# A nanobody against a Vibrio 3'-5' exonuclease

The nanobody covered a surface of the Vibrio 3'-5' exonuclease where loops met helices and positively charged side chains lay among hydrophobic ones. Every structure and binding outcome described here was predicted by computation, and none was measured in an assay.

Target sequence: MPENEQTMLIVDFEATCDEGERSIPRHKMEIIEIGAVKVRLSDFQCIDEYQSLIKPVRTPILTEFCTELTGITQRDVDSASSFYEVITDFFNWCWQSSTTVAWGSWAMYDYYQLEQDCEHFFVDNELLCIEHLNLKNLYGDATHGRRRGLKNAIIEQNLSFEGRNHRGLDDAKNAYRVINHIPRFRDIVKNSIRENN

Starting nanobody sequence: EVQLVESGGGLVQAGGSLRLSCAASGFTFTIVYEDWYRQAPGKQRVVVASIYDGGLTLYSNSVKGRFTISRDNAKNTVYLQMNSLKPEDTAVYYCAALELLPRLTVYDYWGQGTQVTVSS

Predicted structure:
């Protein structure tokens, strides 16, 4: 029976953006990619992955900066499904085949970005019903050290960044690798979930 | 200079209807979307309806089926037709628009607001 299999999600969103927020200020950013991994809490094994692009409609034209940063092109997003279609599919994936009890991201950006897009597109944010973990803060706790951006955390742990930085699934998988590499980090994550449940 | 001017608010009994207008002037470039927001007493301003350049319309669940957003391009005016009004719809209603400028610069424009009061 799958009822004893608790999982968490590690999620990364990419969004429309510009250097220094010049032409796209923070409140105008719009999700263009979801990447996530599903992690079984008992053994911290990654058991599933999710990736999808999203067609932006409130900031529909990508800046050169955004494409250089992410590798996501205008053609890529022009052919993608709508936020409503993708987020509905993503939420179904979040709950499928497991008891998902928490989600995390590297810092708070992804939490607020999801909340903003759900508001603009009149979608209930289903992740609000479970705890969000700021993995950047927990990394600092796990290492008795400084909070680090994801790429720097990978370097600090003598790991190799796999795939492309600033892509949703690749960033989610690398965040997972950092957690799984550090036994104390895994313990802190598990304890954070139990203390709040 | 870009201006958005709301009109059509007022006092109406529950079950009644109102039509809000948002007259726009001074735009030079493409309007990407226009929103209607509302702010009830003591609450945060929230978006309730949107209309996009391609004609797509979206609604919050609280107004879907009762409110209709539309645009008359000849008059540069966006409307919010509000039917089956409830006391919970009492708020100041604001229109907002986003203009896409050269070099992908975007600007928000907001109207002054128009009061809608629905009596029980």
């Amino acid at each position: 029976m799958p009822e004893n299999e608790q999982t968490m999600l590690i999620v990364d969103f990419e969004a429309t953006c510009d250097e220094g927020e010049r032409s796209i200020p923070r409140h105008k950013m719009e999700i263009i990619e979801i990447g996530a991994v599903k992690v079984r809490l008992s053994d911290f094994q990654c058991i599933d992955e999710y990736q999808s692009l999203i067609k932006p409609v409130r900031t529909p034209i990508l800046t050169e900066f955004c494409t250089e940063l992410t590798g996501i092109t205008q053609r890529d997003v022009d052919s993608a499904s709508s936020f409503y279609e993708v987020i509905t599919d993503f939420f179904n994936w979040c709950w499928q085949s497991s008891t998902t009890v928490a989600w995390g991201s590297w810092a708070m950006y992804d939490y607020y970005q999801l909340e903003q897009d759900c508001e603009h597109f009149f979608v209930d944010n289903e992740l609000l019903c479970i705890e969000h973990l700021n993995l950047k803060n927990l990394y600092g706790d796990a290492t008795h050290g400084r909070r680090r951006g994801l790429k720097n955390a990978i370097i600090e742990q003598n790991l190799s960044f796999e795939g492309r930085n600033h892509r949703g699934l690749d960033d989610a998988k690398n965040a997972y690798r950092v957690i799984n590499h550090i036994p104390r980090f895994r313990d802190i994550v598990k304890n954070s979930i139990r203390e709040n449940n | 200079e870009v201006q958005l001017v709301e009109s059509g608010g007022g006092l109406v009994q529950a079950g009644g209807s109102l039509r809000l207008s948002c007259a726009a002037s001074g735009f030079t470039f493409t309007i990407v979307y226009e929103d209607w927001y509302r702010q009830a007493p003591g609450k945060q301003r929230v978006v309730v309806a949107s209309i996009y350049d391609g004609g797509l319309t979206l609604y919050s669940n609280s107004v879907k089926g009762r409110f209709t957003i539309s645009r008359d391009n000849a008059k540069n005016t966006v409307y919010l037709q509000m039917n089956s009004l409830k006391p919970e719809d009492t708020a100041v209603y604001y229109c907002a628009a986003l203009e896409l400028l050269p070099r992908l610069t975007v600007y928000d424009y907001w109207g002054q607001g128009t009061q809608v009061t629905v009596s029980s």

Residues are numbered sequentially along each chain, not by an antibody scheme. In the starting model, binder V32, Y33 and D35 in CDR1 and Y52 in CDR2 gathered around target R58. Binder L58 in CDR2 and the framework residues V47 and S60 lay against target F122. From CDR3, L98 and D108 reached target K28, while L104 met target I61 and T63. Each mutant was built from the running best, initially this design, and compared with it.

## Around target R58 and K28

The first mutant, Y52L in CDR2, was predicted to bind far more weakly. The tyrosine had rested against target V57 and R58 and hydrogen-bonded to the arginine. With leucine, the nanobody could not be placed reliably. Leucine has neither a flat ring nor a hydroxyl, which suggested that hydrophobic bulk alone was not enough here.

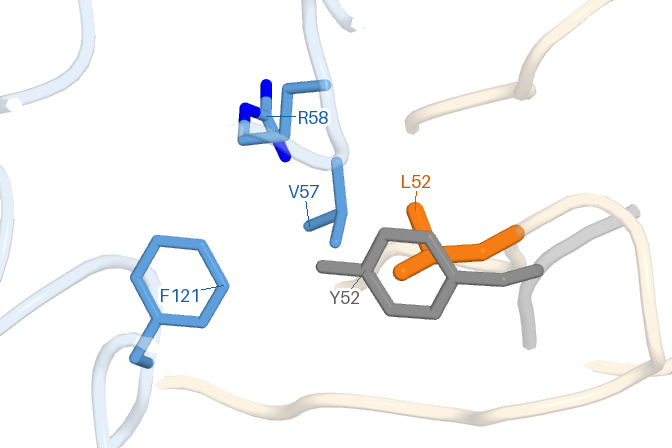
The Y52L swap beside target V57, R58 and F121, with the old side chain in gray, the new one in orange and target residues in blue. Throughout, dashed lines are the polar contacts of just the one model drawn; the description keeps to bonds found in a majority of the models.

In CDR1, Y33W was strongly disfavored by the calculation. Binder Y33 had hydrogen-bonded to target K28 and R58 while lying against the latter, and the mutant had no dependable pose. Tryptophan is still aromatic, but this interface may have been unable to absorb its larger ring or the loss of the hydroxyl.

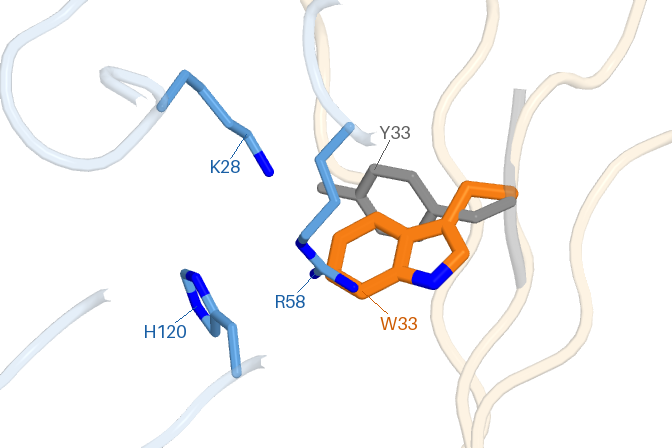
Y33W laid onto the earlier design's pose, with target K28, R58 and H120.

The CDR3 swap D108G was predicted to impair binding severely. It removed a salt bridge to target K28 and left the binding arrangement uncertain. Losing the charge pair was a likely cause, although glycine may also have loosened the loop.

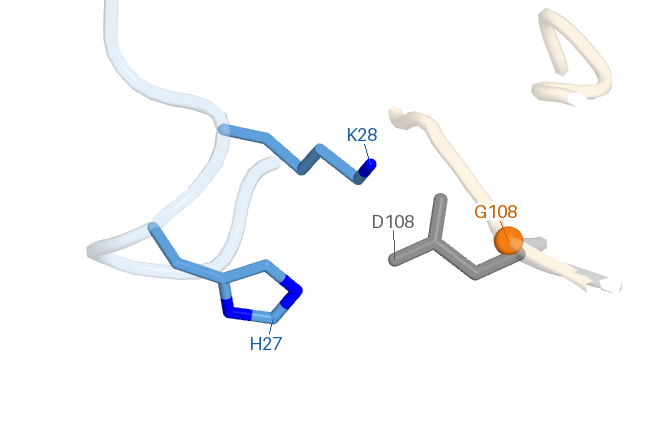
D108G laid onto the earlier design's pose, near target H27 and K28.

## CDR3 and the target surface facing it

V106Y, also in CDR3, was predicted to bind far more tightly and became the running best. Valine had only grazed target S23, P25 and K28. Tyrosine settled against target I24, T59 and P60 and hydrogen-bonded to the backbone of I61. Its longer reach apparently let it span two target loops, outweighing the loss of the hydrogen bond between binder Y33 and target K28.

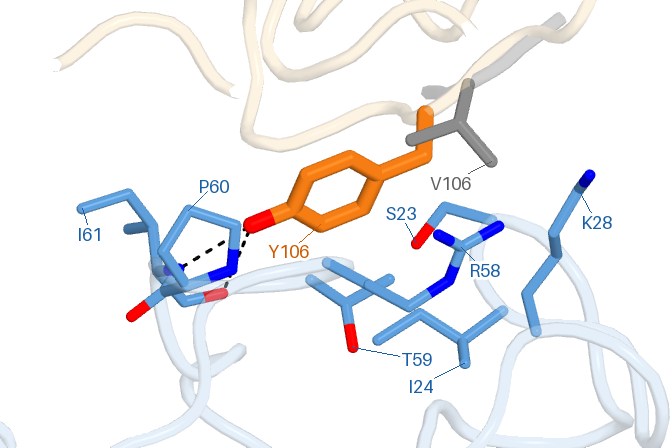
V106Y among target S23, I24, K28, R58, T59, P60 and I61.

The calculation favored D108E, and this swap too was carried forward. Glutamate preserved the salt bridge that aspartate had made with target K28 and added a hydrogen bond to target H27. Its extra methylene probably brought the carboxylate within reach of both partners.

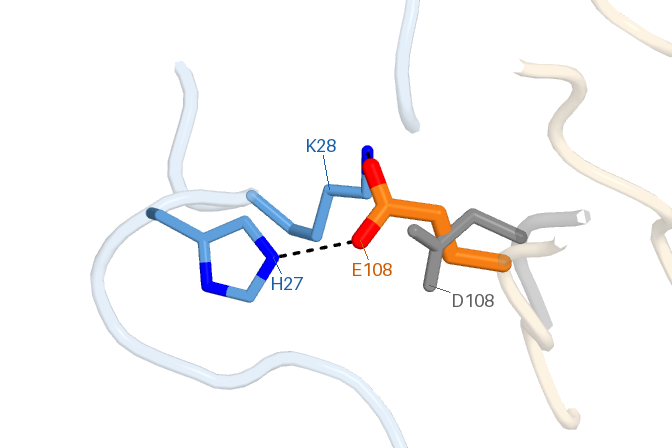
D108E beside target H27 and K28.

## CDR1 and the margins of the interface

Y33W, now made alongside Y106 and E108, left predicted binding about the same. In the running best, binder Y33 once again hydrogen-bonded to target K28 as well as R58. Tryptophan stayed against R58 and bonded to its backbone, but the bond to K28 disappeared, as did a contact between binder V47 and target H120. Since the same swap had been so costly in the starting design, the new CDR3 contacts may have made the interface more forgiving. Y33 was retained.

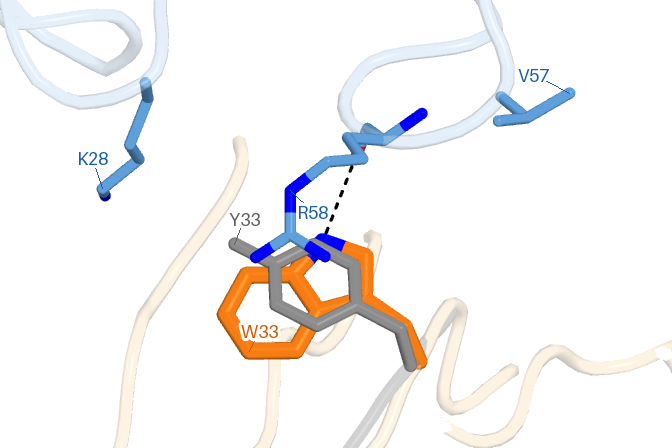
Y33W with target K28, V57 and R58.

A mutant combining F29G and I31V in CDR1 with R103D in CDR3 was predicted to improve binding, and all three swaps entered the running best. None of these positions touched the target consistently, before or after. The contacts therefore did not explain the gain, and no single swap could be credited.

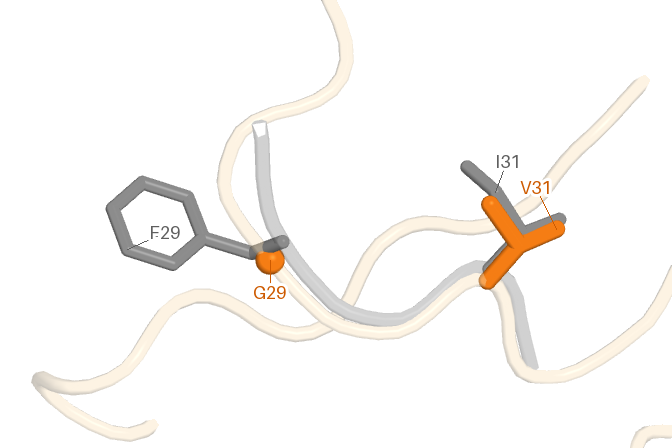
F29G and I31V, with no target residue near enough to be drawn.

Y59K in CDR2 made little difference to predicted binding and was not kept. Tyrosine and lysine each only brushed target F122, which probably explained why such different side chains fared alike.

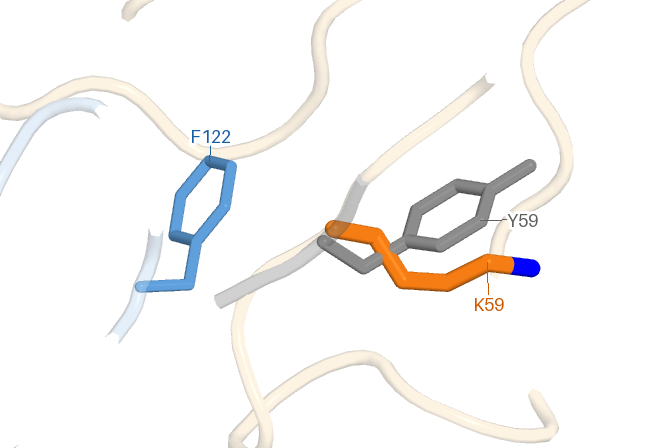
Y59K near target F122.

## Along the target loop from V57 to I61

Returning to valine with Y106V was predicted to weaken binding greatly. The tyrosine's packing against target I24, T59 and P60 vanished, along with its hydrogen bond to the I61 backbone and one from its own backbone to target S23. Valine merely skimmed S23, consistent with a side chain too short for this site.

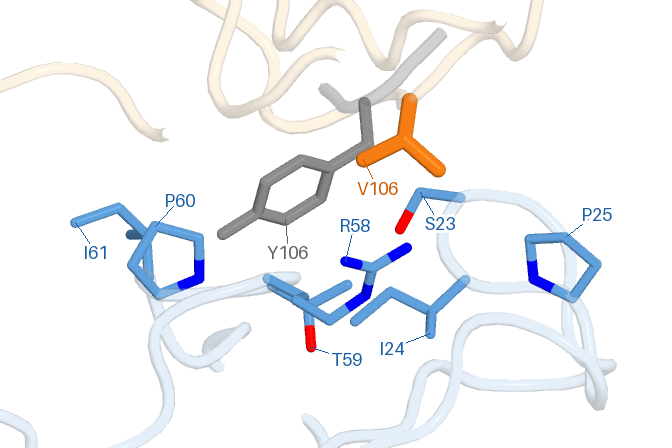
Y106V with target S23, I24, P25, R58, T59, P60 and I61.

The calculation was essentially indifferent to L104N in CDR3, so leucine stayed. Asparagine lay against target I61 as leucine had, suggesting that this contact did not require a hydrophobic side chain.

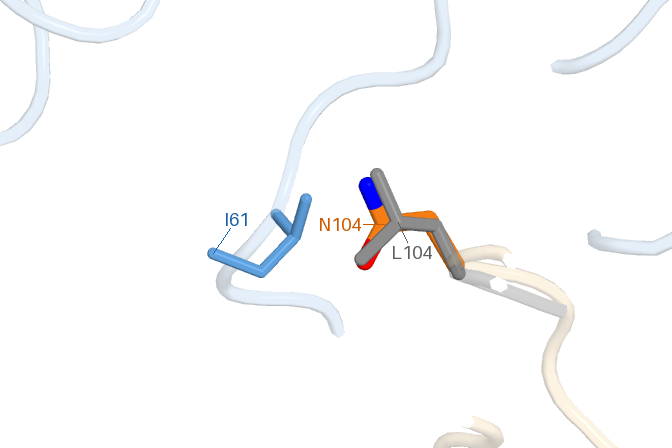
L104N beside target I61.

With Y33H, the nanobody was predicted to bind more weakly. Histidine still leaned on target R58 but lacked tyrosine's hydrogen bonds to target K28 and R58, and neighboring binder V32 lost its contact with the arginine. The smaller ring probably could not place a polar group as far out as the tyrosine hydroxyl.

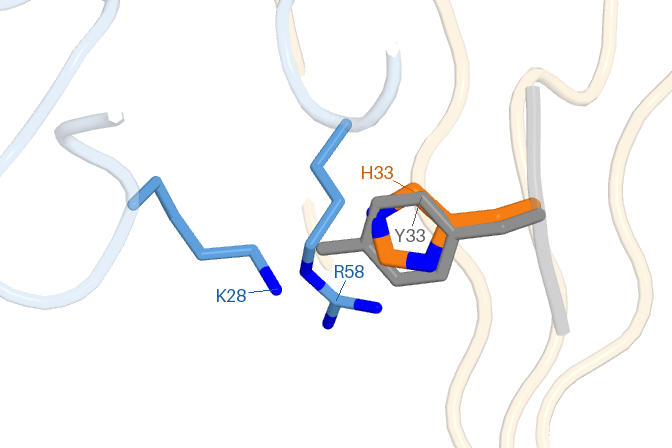
Y33H with target K28 and R58.

Y106S was heavily disfavored by the calculation. Serine formed a hydrogen bond to target K28 but reproduced none of the tyrosine's interactions with the two target loops. Packing was also lost between binder L100 and target I61, and between binder E108 and target K28. Like valine, serine seemed too small to fill the site, and its hydroxyl did not compensate.

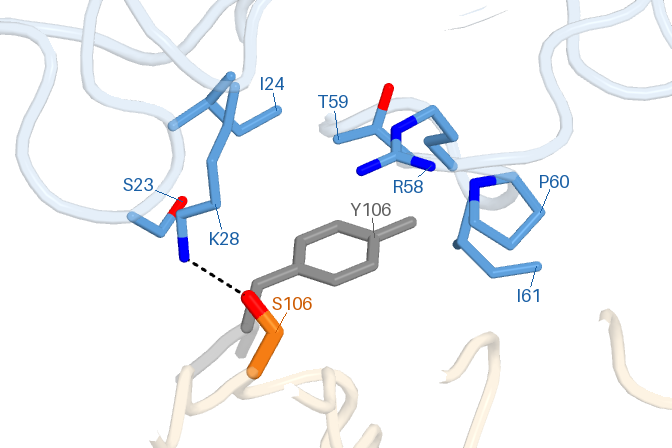
Y106S among target S23, I24, K28, R58, T59, P60 and I61.

## Target F121, F122 and the surroundings of R58

Predicted binding was about unchanged by Y59A, which was not carried forward. Alanine, like tyrosine, made only glancing contact with target F122. Together with the lysine mutant, this implied that the side chain at binder position 59 contributed little.

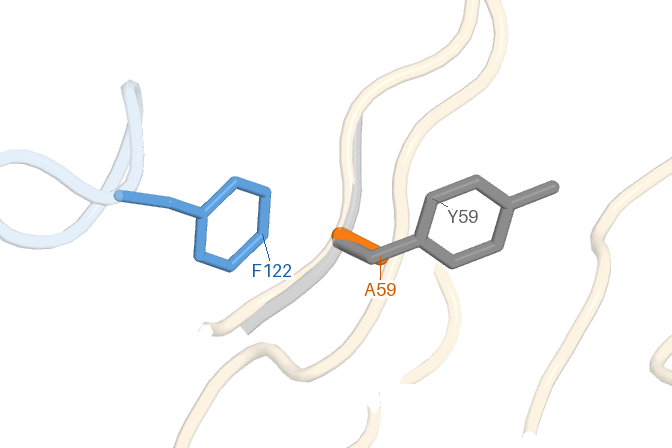
Y59A near target F122.

V32T in CDR1 was neither favored nor disfavored by the calculation, and valine remained. Valine had nestled against target R58 and P60. The similarly shaped threonine kept the P60 contact and traded packing on R58 for a hydrogen bond to its backbone. Elsewhere, binder Y52 gained contact with target F121, and binder T105 and Y106 with target S23, while the Y106 backbone lost its hydrogen bond to S23. These changes appeared to cancel out.

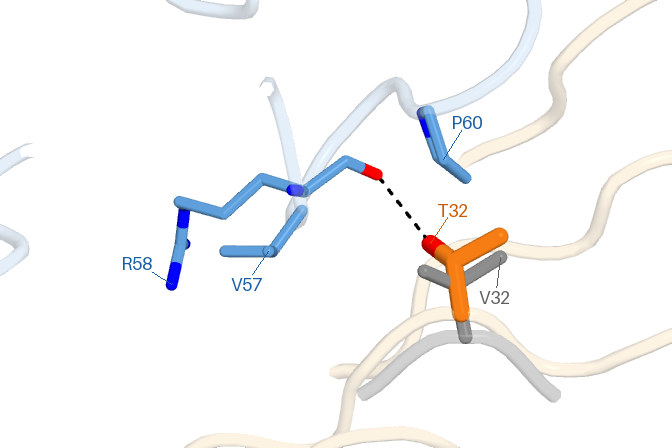
V32T beside target V57, R58 and P60.

Together, D35S, L58K and L104D, one in each CDR, were predicted to impair binding sharply. Binder D35 had formed a salt bridge with target R58, binder L58 had rested on target F121 and F122, and binder L104 had met target I61. No reliable complex emerged for the mutant. Removing a charge pair and placing charges against hydrophobic side chains were both plausible causes, but their effects could not be separated.

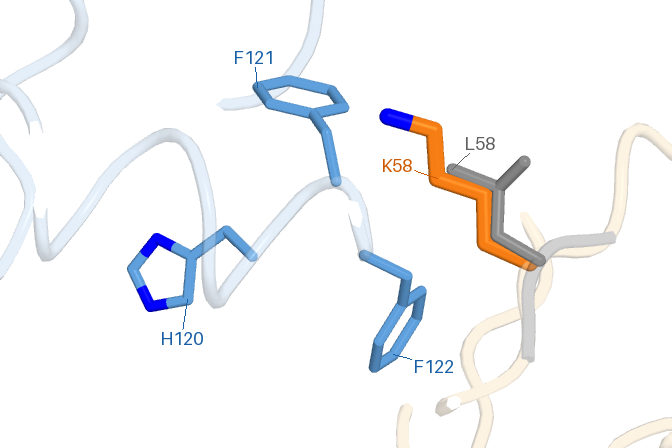
L58K laid onto the earlier design's pose, with target H120, F121 and F122.

The mutant carrying Y52L, L98Q and Y106Q was predicted to bind much more weakly, and its placement on the target was uncertain. It lacked both the tyrosine beside target V57 and R58 and the one spanning the target loops, whereas binder L98 had only lightly touched target K28, R58 and T59. Y52L alone had been very costly in the starting design, as had other replacements of Y106 later, so the result said little about L98Q.

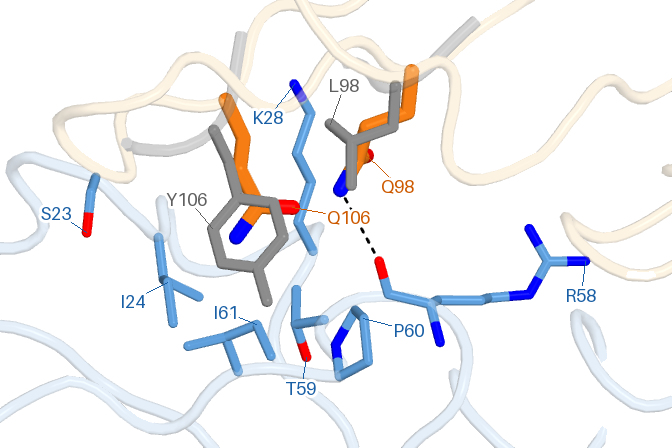
Y106Q and L98Q with target S23, I24, K28, R58, T59, P60 and I61.

The calculation disfavored L58F in CDR2. Leucine had contacted both target F121 and F122, but phenylalanine contacted only F122. A branched aliphatic side chain seemed to fit this aromatic patch better than another rigid ring did.

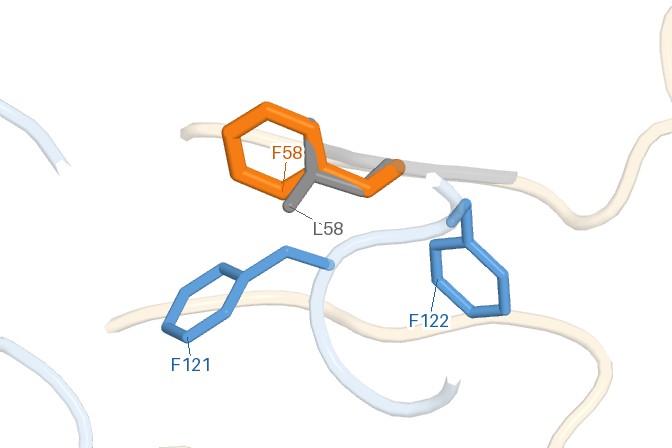
L58F beside target F121 and F122.

Combining V32D, L58S and Y59W was predicted to impair binding greatly. Binder V32 had sat against target R58 and P60, and binder L58 against target F121 and F122, while binder Y59 had hardly reached F122. The mutant yielded no trustworthy pose. Burying a carboxylate at position 32 or shrinking the side chain at 58 could have been responsible, and an effect of the bulky tryptophan could not be excluded.

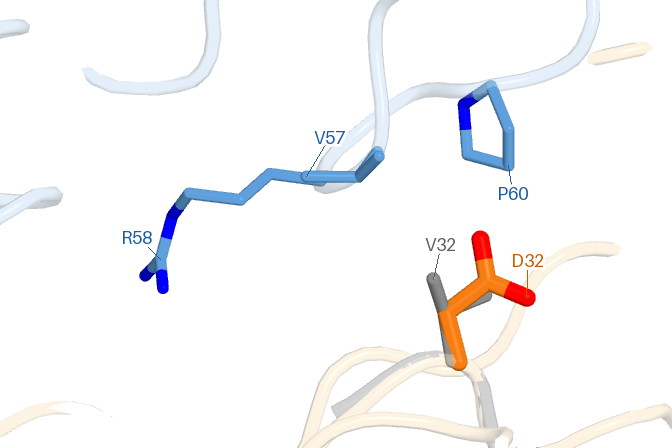
V32D laid onto the earlier design's pose, with target V57, R58 and P60.

## The whole interface

The best design overall carried F29G, I31V, R103D, V106Y and D108E. It was predicted to bind far more tightly than the starting nanobody, and its interface was modelled with confidence.

Final nanobody sequence: EVQLVESGGGLVQAGGSLRLSCAASGFTGTVVYEDWYRQAPGKQRVVVASIYDGGLTLYSNSVKGRFTISRDNAKNTVYLQMNSLKPEDTAVYYCAALELLPDLTYYEYWGQGTQVTVSS

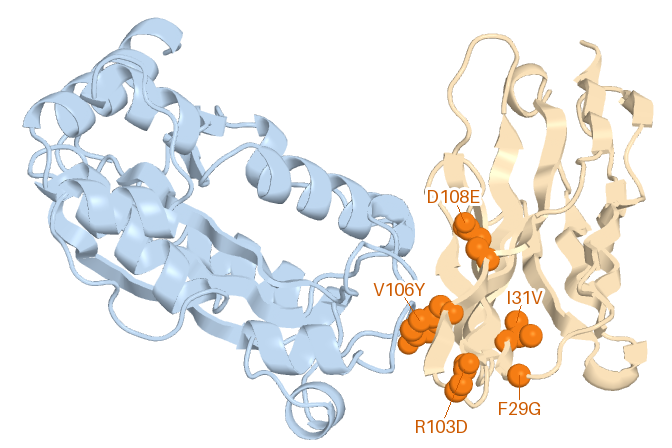
The final complex, with the target in pale blue, the binder in pale orange and the side chains that differ from the start as orange spheres.

In CDR3, the predictions favored a tyrosine at binder position 106, long enough to lie against target I24, T59 and P60 and bond to the I61 backbone. At position 108 they favored an acid facing target K28, preferably glutamate, which also reached target H27. Binder G29, V31 and D103 were favored as a group, for reasons the contacts did not reveal.

Around target R58, the preferred arrangement had tyrosines at binder positions 33 and 52, each combining ring packing with hydrogen bonding. Tryptophan at 33 was tolerated only after the swaps at 106 and 108. Binder D35 supplied a salt bridge, although it was never changed alone, and valine or threonine suited position 32. Against target F121 and F122, leucine was the preferred side chain at binder position 58. There was more freedom at binder position 59, which accepted lysine or alanine, and at 104, which accepted asparagine.

The predictions argued against small side chains at binder position 106, glycine at 108, leucine at 52, histidine at 33 and phenylalanine at 58. They also disfavored mutants that lost D35, put charges at 32, 58 or 104, or placed serine at 58, although that evidence came only from combined swaps.